# A minibinder against a selenoprotein W-related protein

The surface covered by this binder lay on the selenoprotein W-related protein of Undibacterium, where two helical stretches and their adjoining loops presented nonpolar side chains, a glutamine and several acidic groups. All structures and outcomes here were computed by prediction, and real binding may differ.

Target sequence: MISNINIGGSAITAESVAHAHAVTITYCRPCGFAASAINTAAALRMQLGLDADLISSKSGKFEVSVNGRAVAKKSGYGFPEEWQIVDAVAAALEIA

Starting binder, 63 residues: PFDFSKKLSPEEVYRLTRVVNNEYGASARAIREVLRILRRQGNPEGVRRFKRWTRVFLRNRAQ

Computed backbone of the complex, before any changes:
Amino acid sequence: MISNINIGGSAITAESVAHAHAVTITYCRPCGFAASAINTAAALRMQLGLDADLISSKSGKFEVSVNGRAVAKKSGYGFPEEWQIVDAVAAALEIA
Amino acid sequence: PFDFSKKLSPEEVYRLTRVVNNEYGASARAIREVLRILRRQGNPEGVRRFKRWTRVFLRNRAQ
């Protein structure tokens, strides 16, 4: 039902709204973070069955967001481990 | 390969989940076997992580 149907839904319900969770990986391309972004996207597909959007920027950032909320990011201490990123995304998807 | 005689670390549970999803299609039998192993070694954090990752995987696969 909600998920009824063959095709997506509407208004405040499941129909016309593509209720795919939006997982994005924002990364600094000039910093050389593209490989990390591609590897993270592959991990999310292999472990959670989802396709993340890759968004490049110049801001020194490496950040994974679910529905617009950051759930994992590079800090001054370095990159989060792959399993930690996947777990943070999975936790956010279970709540949404 | 995995050494099941010792408690698996989070990274090892993560890699084992990848094997279940990609080589065994997250079959009910493979899931039960992994849960039995993790419970026998006293790894409740591993159980929680494996269940979470597998539930989300199965949900997304069914879209």
């Amino acid at each position: 039902m909600i998920s009824n149907i063959n095709i997506g839904g509407s208004a405040i319900t499941a129909e016309s709204v593509a209720h795919a969770h939006a997982v994005t990986i924002t990364y600094c391309r000039p910093c050389g973070f593209a490989a990390s972004a591609i590897n993270t996207a592959a991990a999310l597909r292999m472990q959670l069955g989802l396709d993340a959007d890759l968004i490049s920027s110049k801001s020194g950032k490496f950040e994974v967001s679910v529905n617009g909320r950051a759930v994992a990011k590079k800090s001054g201490y370095g990159f989060p481990e792959e399993w930690q990123i996947v777990d943070a995304v999975a936790a956010a998807l279970e709540i949404a | 390969p995995f050494d099941f005689s010792k408690k698996l670390s989070p990274e090892e549970v993560y890699r084992l989940t990848r094997v279940v999803n990609n080589e065994y299609g997250a079959s009910a039998r493979a899931i039960r076997e992994v849960l039995r192993i993790l419970r026998r070694q006293g790894n409740p954090e591993g159980v929680r992580r494996f269940k979470r990752w597998t539930r989300v995987f199965l949900r997304n696969r069914a879209q």

The binder's helix 1 lay against target M46, Q47, E82 and W83, while its helix 3 covered target L48, A90 and the acidic D87 and E94. Each mutant was made from the best design so far, called the reference, and compared with it.

## Helix 3 and the patch around target L48

The binder bearing F57I and Q63N was predicted to engage the target far less tightly than the reference. F57 had rested on target Q47, L48 and G49, whereas Q63 had no lasting contact. The mutant could not be placed reliably, perhaps because isoleucine covered less surface than the flat ring.

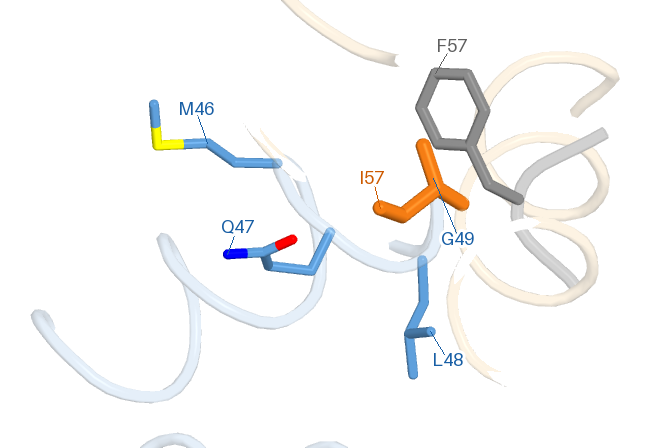
F57I overlaid on the earlier pose near target M46 to G49, with the old side chain gray, the new one orange and target residues blue. The close-ups each come from a single predicted structure, whose polar contacts are dashed; the description keeps to bonds found in a majority of the models.

The Y14K, R52I and V56I mutant was modelled as a much weaker binder. Y14 had lain against target Q47, E82, W83 and V86, R52 had paired with target D87 and E94, and V56 had touched target L48 and A90. No dependable pose emerged. An aromatic ring and a charge pairing went together, so their costs could not be separated.

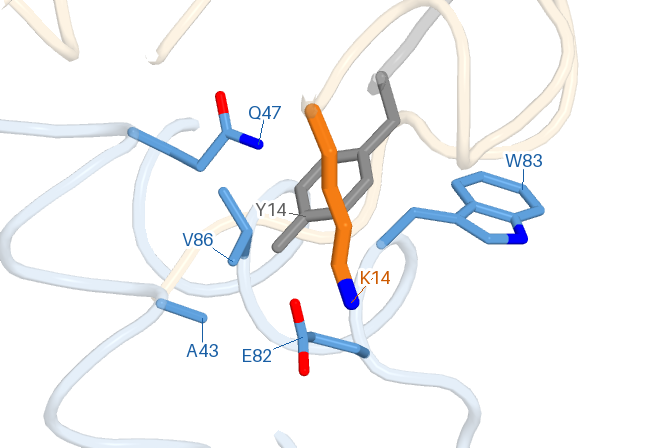
Y14K overlaid on the earlier pose near target Q47, E82, W83 and V86.

V56E, F57K and R59L together showed greatly reduced predicted binding. The first two put charges where nonpolar side chains had met target L48, and the third replaced an arginine hydrogen-bonded to the backbone of target L93. The pose became uncertain, plausibly because burying charges against leucine is costly.

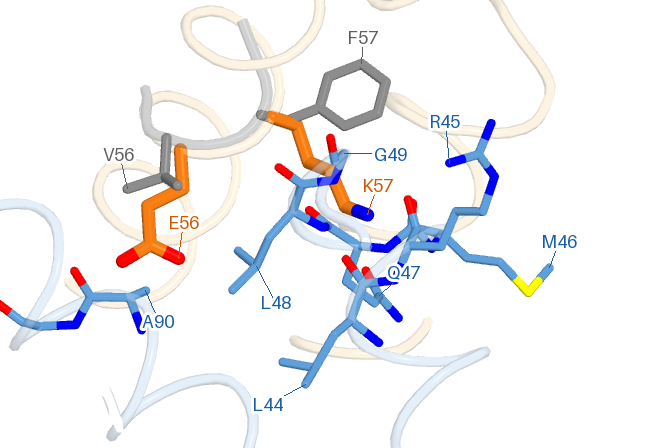
F57K and V56E overlaid on the earlier pose near target Q47, L48 and A90.

With T17V and V56I, the binder was expected to bind far more tightly, and this mutant became the reference. Position 17 only grazed target Q47 in either form. I56 kept valine's contacts with target L48 and A90 and also reached L93 and E94, suggesting that its extra carbon filled the patch better, although neither change was tested alone. Binder R49 left target W83 for a salt bridge with D87, while binder R18 and R59 lost backbone hydrogen bonds.

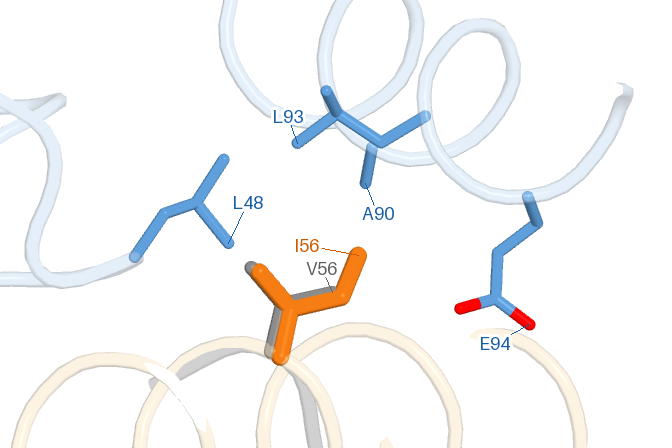
V56I near target L48, A90, L93 and E94, with the old binder overlaid on the new pose.

## Helix 1 and the outlying positions

The binder bearing N21L was predicted to hold the target much more loosely. N21 had hydrogen-bonded to target Q47, including its backbone, which a leucine side chain cannot do. That loss may explain why no convincing pose was found in this background.

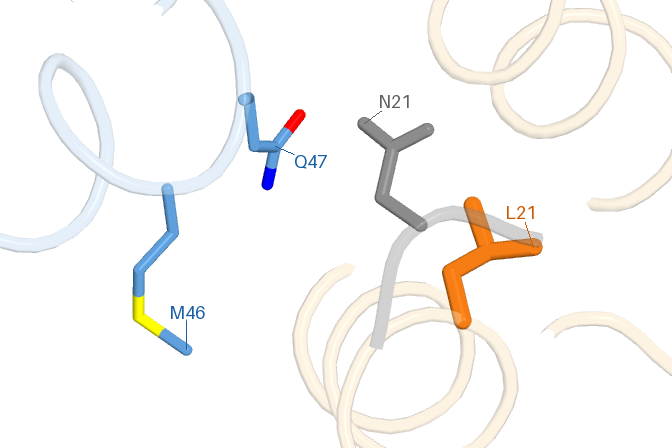
N21L beside target M46 and Q47.

The E11F, Y14F and I56M mutant was a far weaker binder by prediction and had no trustworthy pose. E11 had touched target W83 near the like-charged E81. Y14F removed the hydroxyl suited to bonding with target E82, and I56M put a flexible chain on the patch around target L48. Any of the three could have contributed.

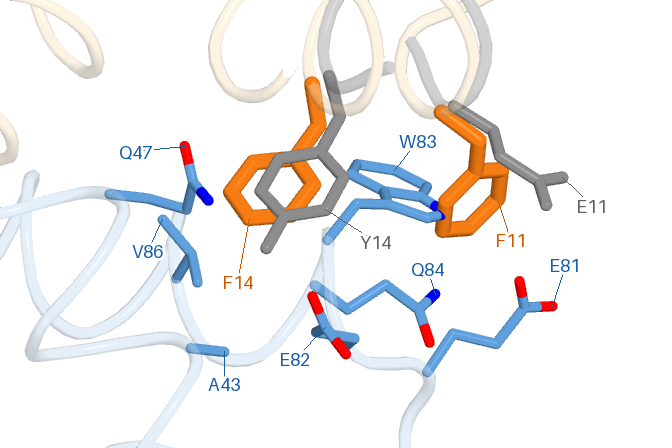
Y14F and E11F overlaid on the earlier pose near target E81, E82 and W83.

R32Y, R39L and Q63L showed sharply reduced computed binding. None of the original residues, in helix 2 and the tail, had touched the target consistently, and the mutant could not be positioned with confidence. The contacts did not explain this result.

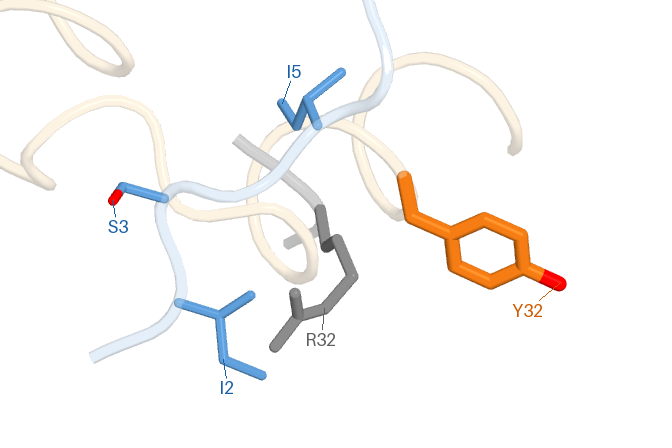
R32Y with target I2, S3 and I5.

With K51E, the binder was predicted to bind more tightly, and the change was carried forward. Neither residue made steady contact with the target, but binder R18 regained its backbone hydrogen bond to target Q47. Any benefit was presumably indirect, perhaps from better charge balance on the arginine-rich helix 3.

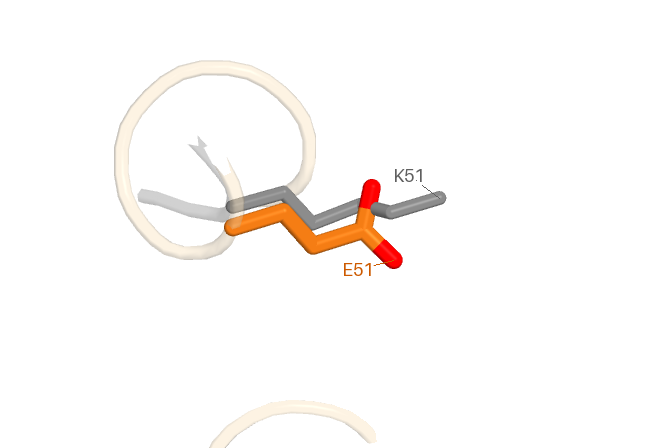
K51E, with no target residue near enough to be drawn.

## The acidic edges and target Q47

The binder bearing E11K and R52L was modelled as engaging the target far less tightly. E11 had sat close to target E81, while R52 had lain across target A90 and A91 and formed a salt bridge with E94. Leucine could offer nonpolar contact but no charge pairing, and the pose was unresolved.

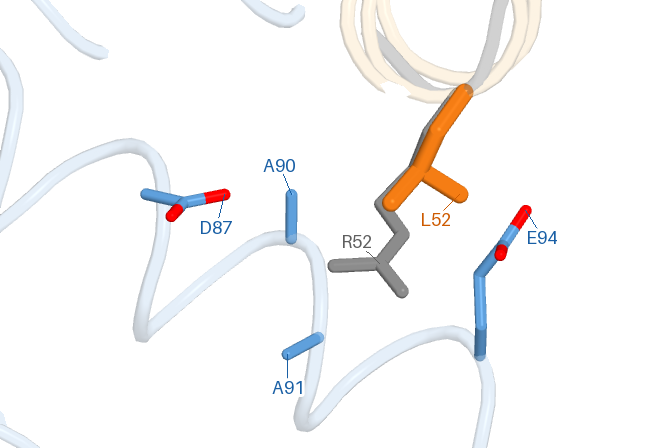
R52L overlaid on the earlier pose near target D87, A90, A91 and E94.

E11K alone gave a binder predicted to be about equivalent to the reference, which was retained. Lysine kept the contact with target W83 and turned the like-charge encounter with E81 into a salt bridge, but binder R18 lost its backbone bond to target Q47. Exposed salt bridges often add little, since water competes for both charges. The result pointed to R52L as the likely source of the previous loss.

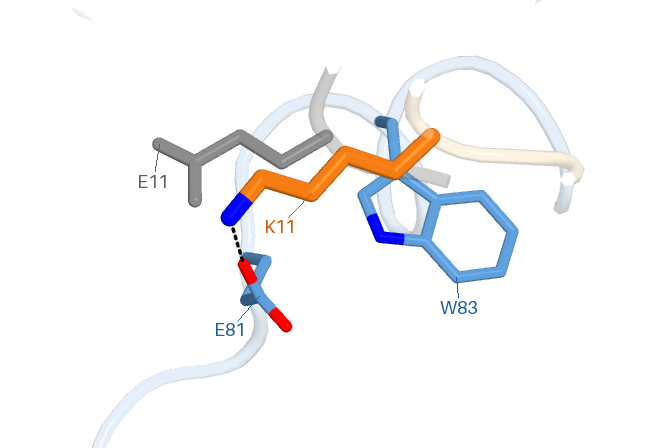
E11K beside target E81 and W83.

The E11K, V17T and N21L mutant showed improved predicted binding and became the reference. K11 again paired with target E81, and the restored T17 only brushed target Q47. L21 packed against Q47 in place of asparagine's hydrogen bonds to the target M46 and Q47 backbone. Binder R18 gained a hydrogen bond to target Q47, and binder F57 added contacts with target M46 and Q47. Since N21L alone had fared badly and E11K alone had been neutral, the effects apparently depended on context. Perhaps leucine suited the site once neighboring residues satisfied the glutamine's polar groups.

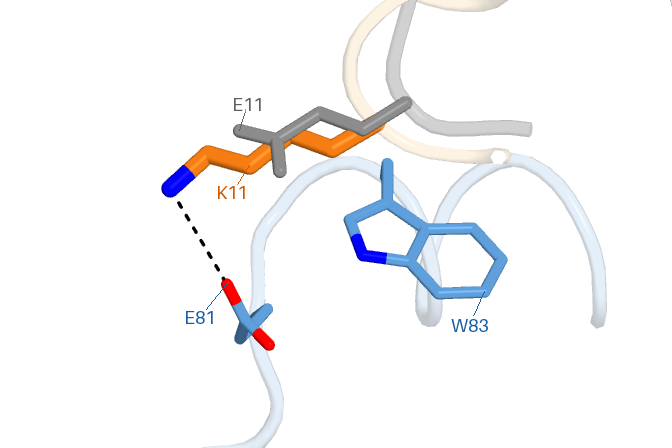
E11K, from the triple mutant, beside target E81 and W83.

## The nonpolar center under helix 3

With F57Y, the binder was expected to bind about as before, and the reference stood. Tyrosine covered target M46 through G49 just as phenylalanine had. The ring seemed to do the work, as the hydroxyl found no new target partner.

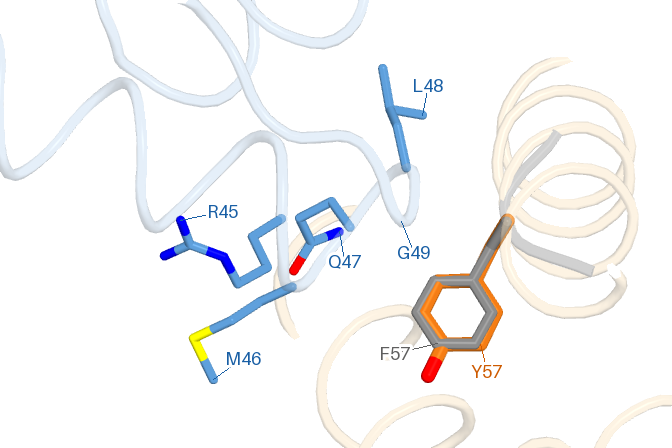
F57Y beside target R45 to G49.

The binder bearing K11N, W53N and I56W was predicted to engage the target much less tightly. K11 had paired with target E81, and W53 had packed on target L48 and hydrogen-bonded to D87. No reliable pose remained. Asparagine may have left a gap at 53, while tryptophan may have crowded the space I56 had occupied between target L48, A90 and L93.

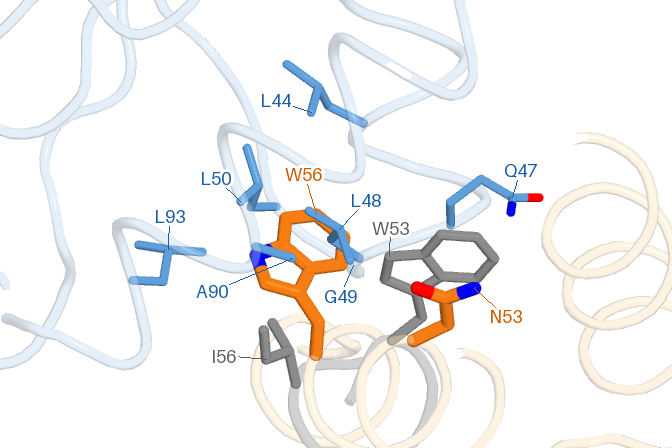
I56W and W53N overlaid on the earlier pose near target L48, A90 and L93.

The I56M mutant was computed to be a far weaker binder. Methionine kept only target A90, losing L48, L93 and E94. The pose shifted: binder R52, W53 and F57 found new contacts with target D87, W83 and V86, respectively, while binder Y14 came away from target Q47 and R18 from M46. Both side chains are nonpolar, so isoleucine's compact, branched shape probably mattered. This change might also have been enough to undermine the earlier mutant that contained it.

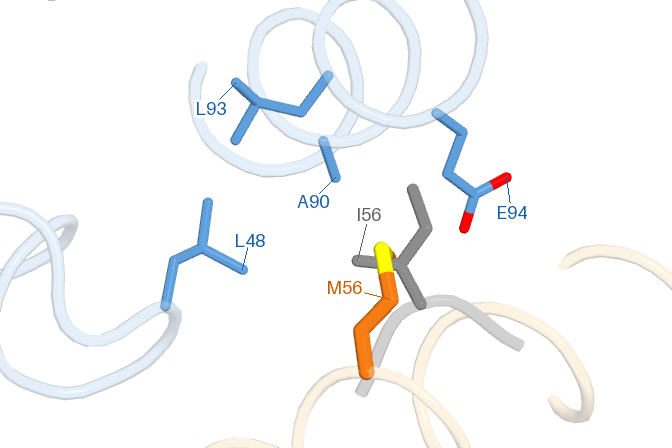
I56M beside target L48, A90, L93 and E94.

## Helix 1 along target M46 and Q47

Y14S, L21S and N22F showed greatly reduced predicted binding. S14 hydrogen-bonded to target Q47 and touched W83 but no longer reached E82 or V86. S21 scarcely met the target, and F22 kept asparagine's packing on target M46 without its backbone hydrogen bond. Bonds from binder K11, R18 and W53 also disappeared, suggesting a general loosening.

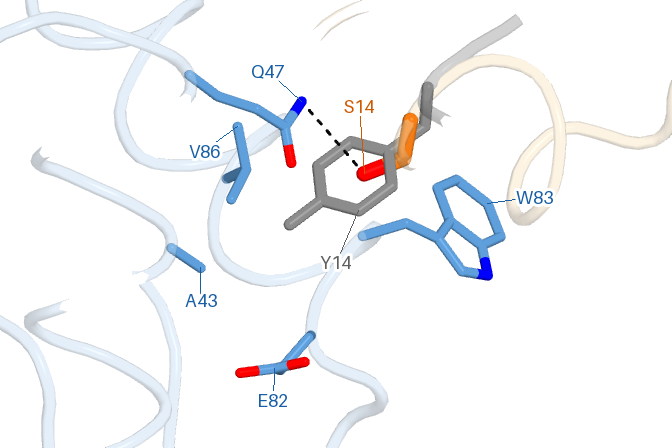
Y14S beside target Q47, E82, W83 and V86.

With K11E, N22H and V47I, the binder was modelled as binding much as before, so the reference was kept. E11 still touched target W83 but lost the bridge to E81, again suggesting that this pairing mattered little. H22 preserved both the packing and the backbone hydrogen bond at target M46. Binder position 47 stayed out of the interface.

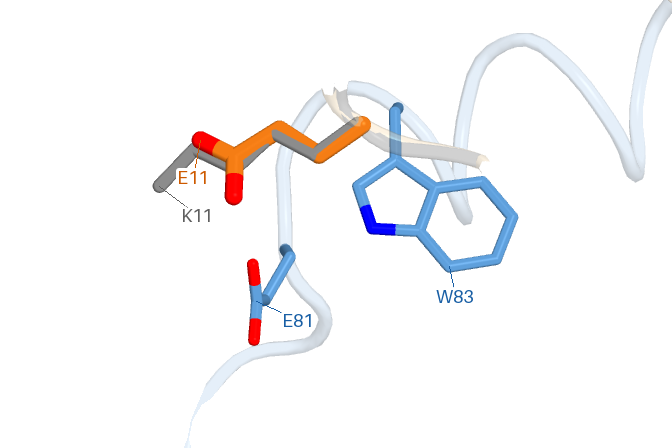
K11E near target E81 and W83, with the old binder overlaid on the new pose.

The binder bearing Y14H, R18Q and N22S was predicted to hold the target far less tightly. H14 covered the same target residues as tyrosine but lost its hydrogen bonds to Q47 and E82. Q18 still bonded to target Q47 but gave up arginine's salt bridge with E82 and contact with M46, and S22 lost target M46 altogether. New packing by binder T17 and W53 apparently could not offset the combined polar losses.

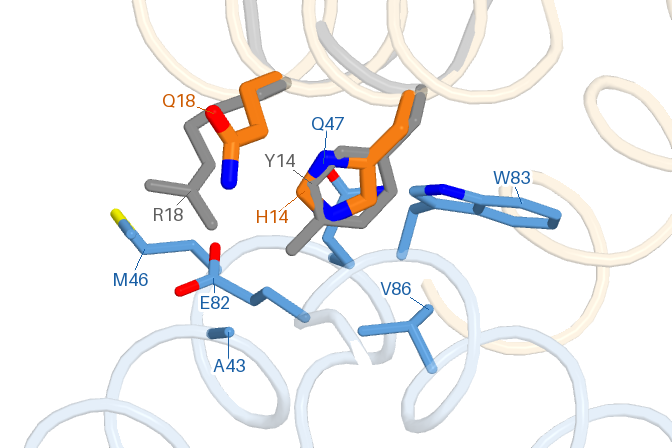
Y14H and R18Q beside target M46, Q47, E82 and W83.

## The whole interface

The best design carried E11K, N21L, K51E and V56I, with position 17 back to threonine. It had a confidently modelled interface and was predicted to bind far better than the start.

Final binder: PFDFSKKLSPKEVYRLTRVVLNEYGASARAIREVLRILRRQGNPEGVRRFERWTRIFLRNRAQ

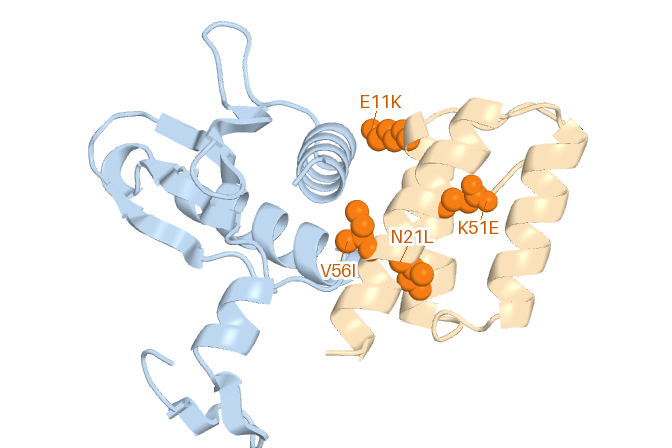
The final complex, with the target pale blue, the binder pale orange and side chains differing from the start as orange spheres.

The predictions favored a closely fitted nonpolar center on target L48, A90 and L93, with isoleucine at binder position 56, tryptophan at 53 and phenylalanine or tyrosine at 57. On helix 1, they favored Y14 and R18 against target Q47 and E82, and asparagine or histidine at 22 to bond with the target M46 backbone. Binder arginines at 49, 52 and 55 complemented target D87 and E94. Position 11 accepted either charge, E51 helped without touching the target, and L21 was favored only alongside K11 and T17.

The clearest changes to avoid were methionine at 56 and, by inference, leucine at 52. Charges in the nonpolar center and replacements for Y14 or W53 also accompanied large predicted losses, though only in combination with other changes.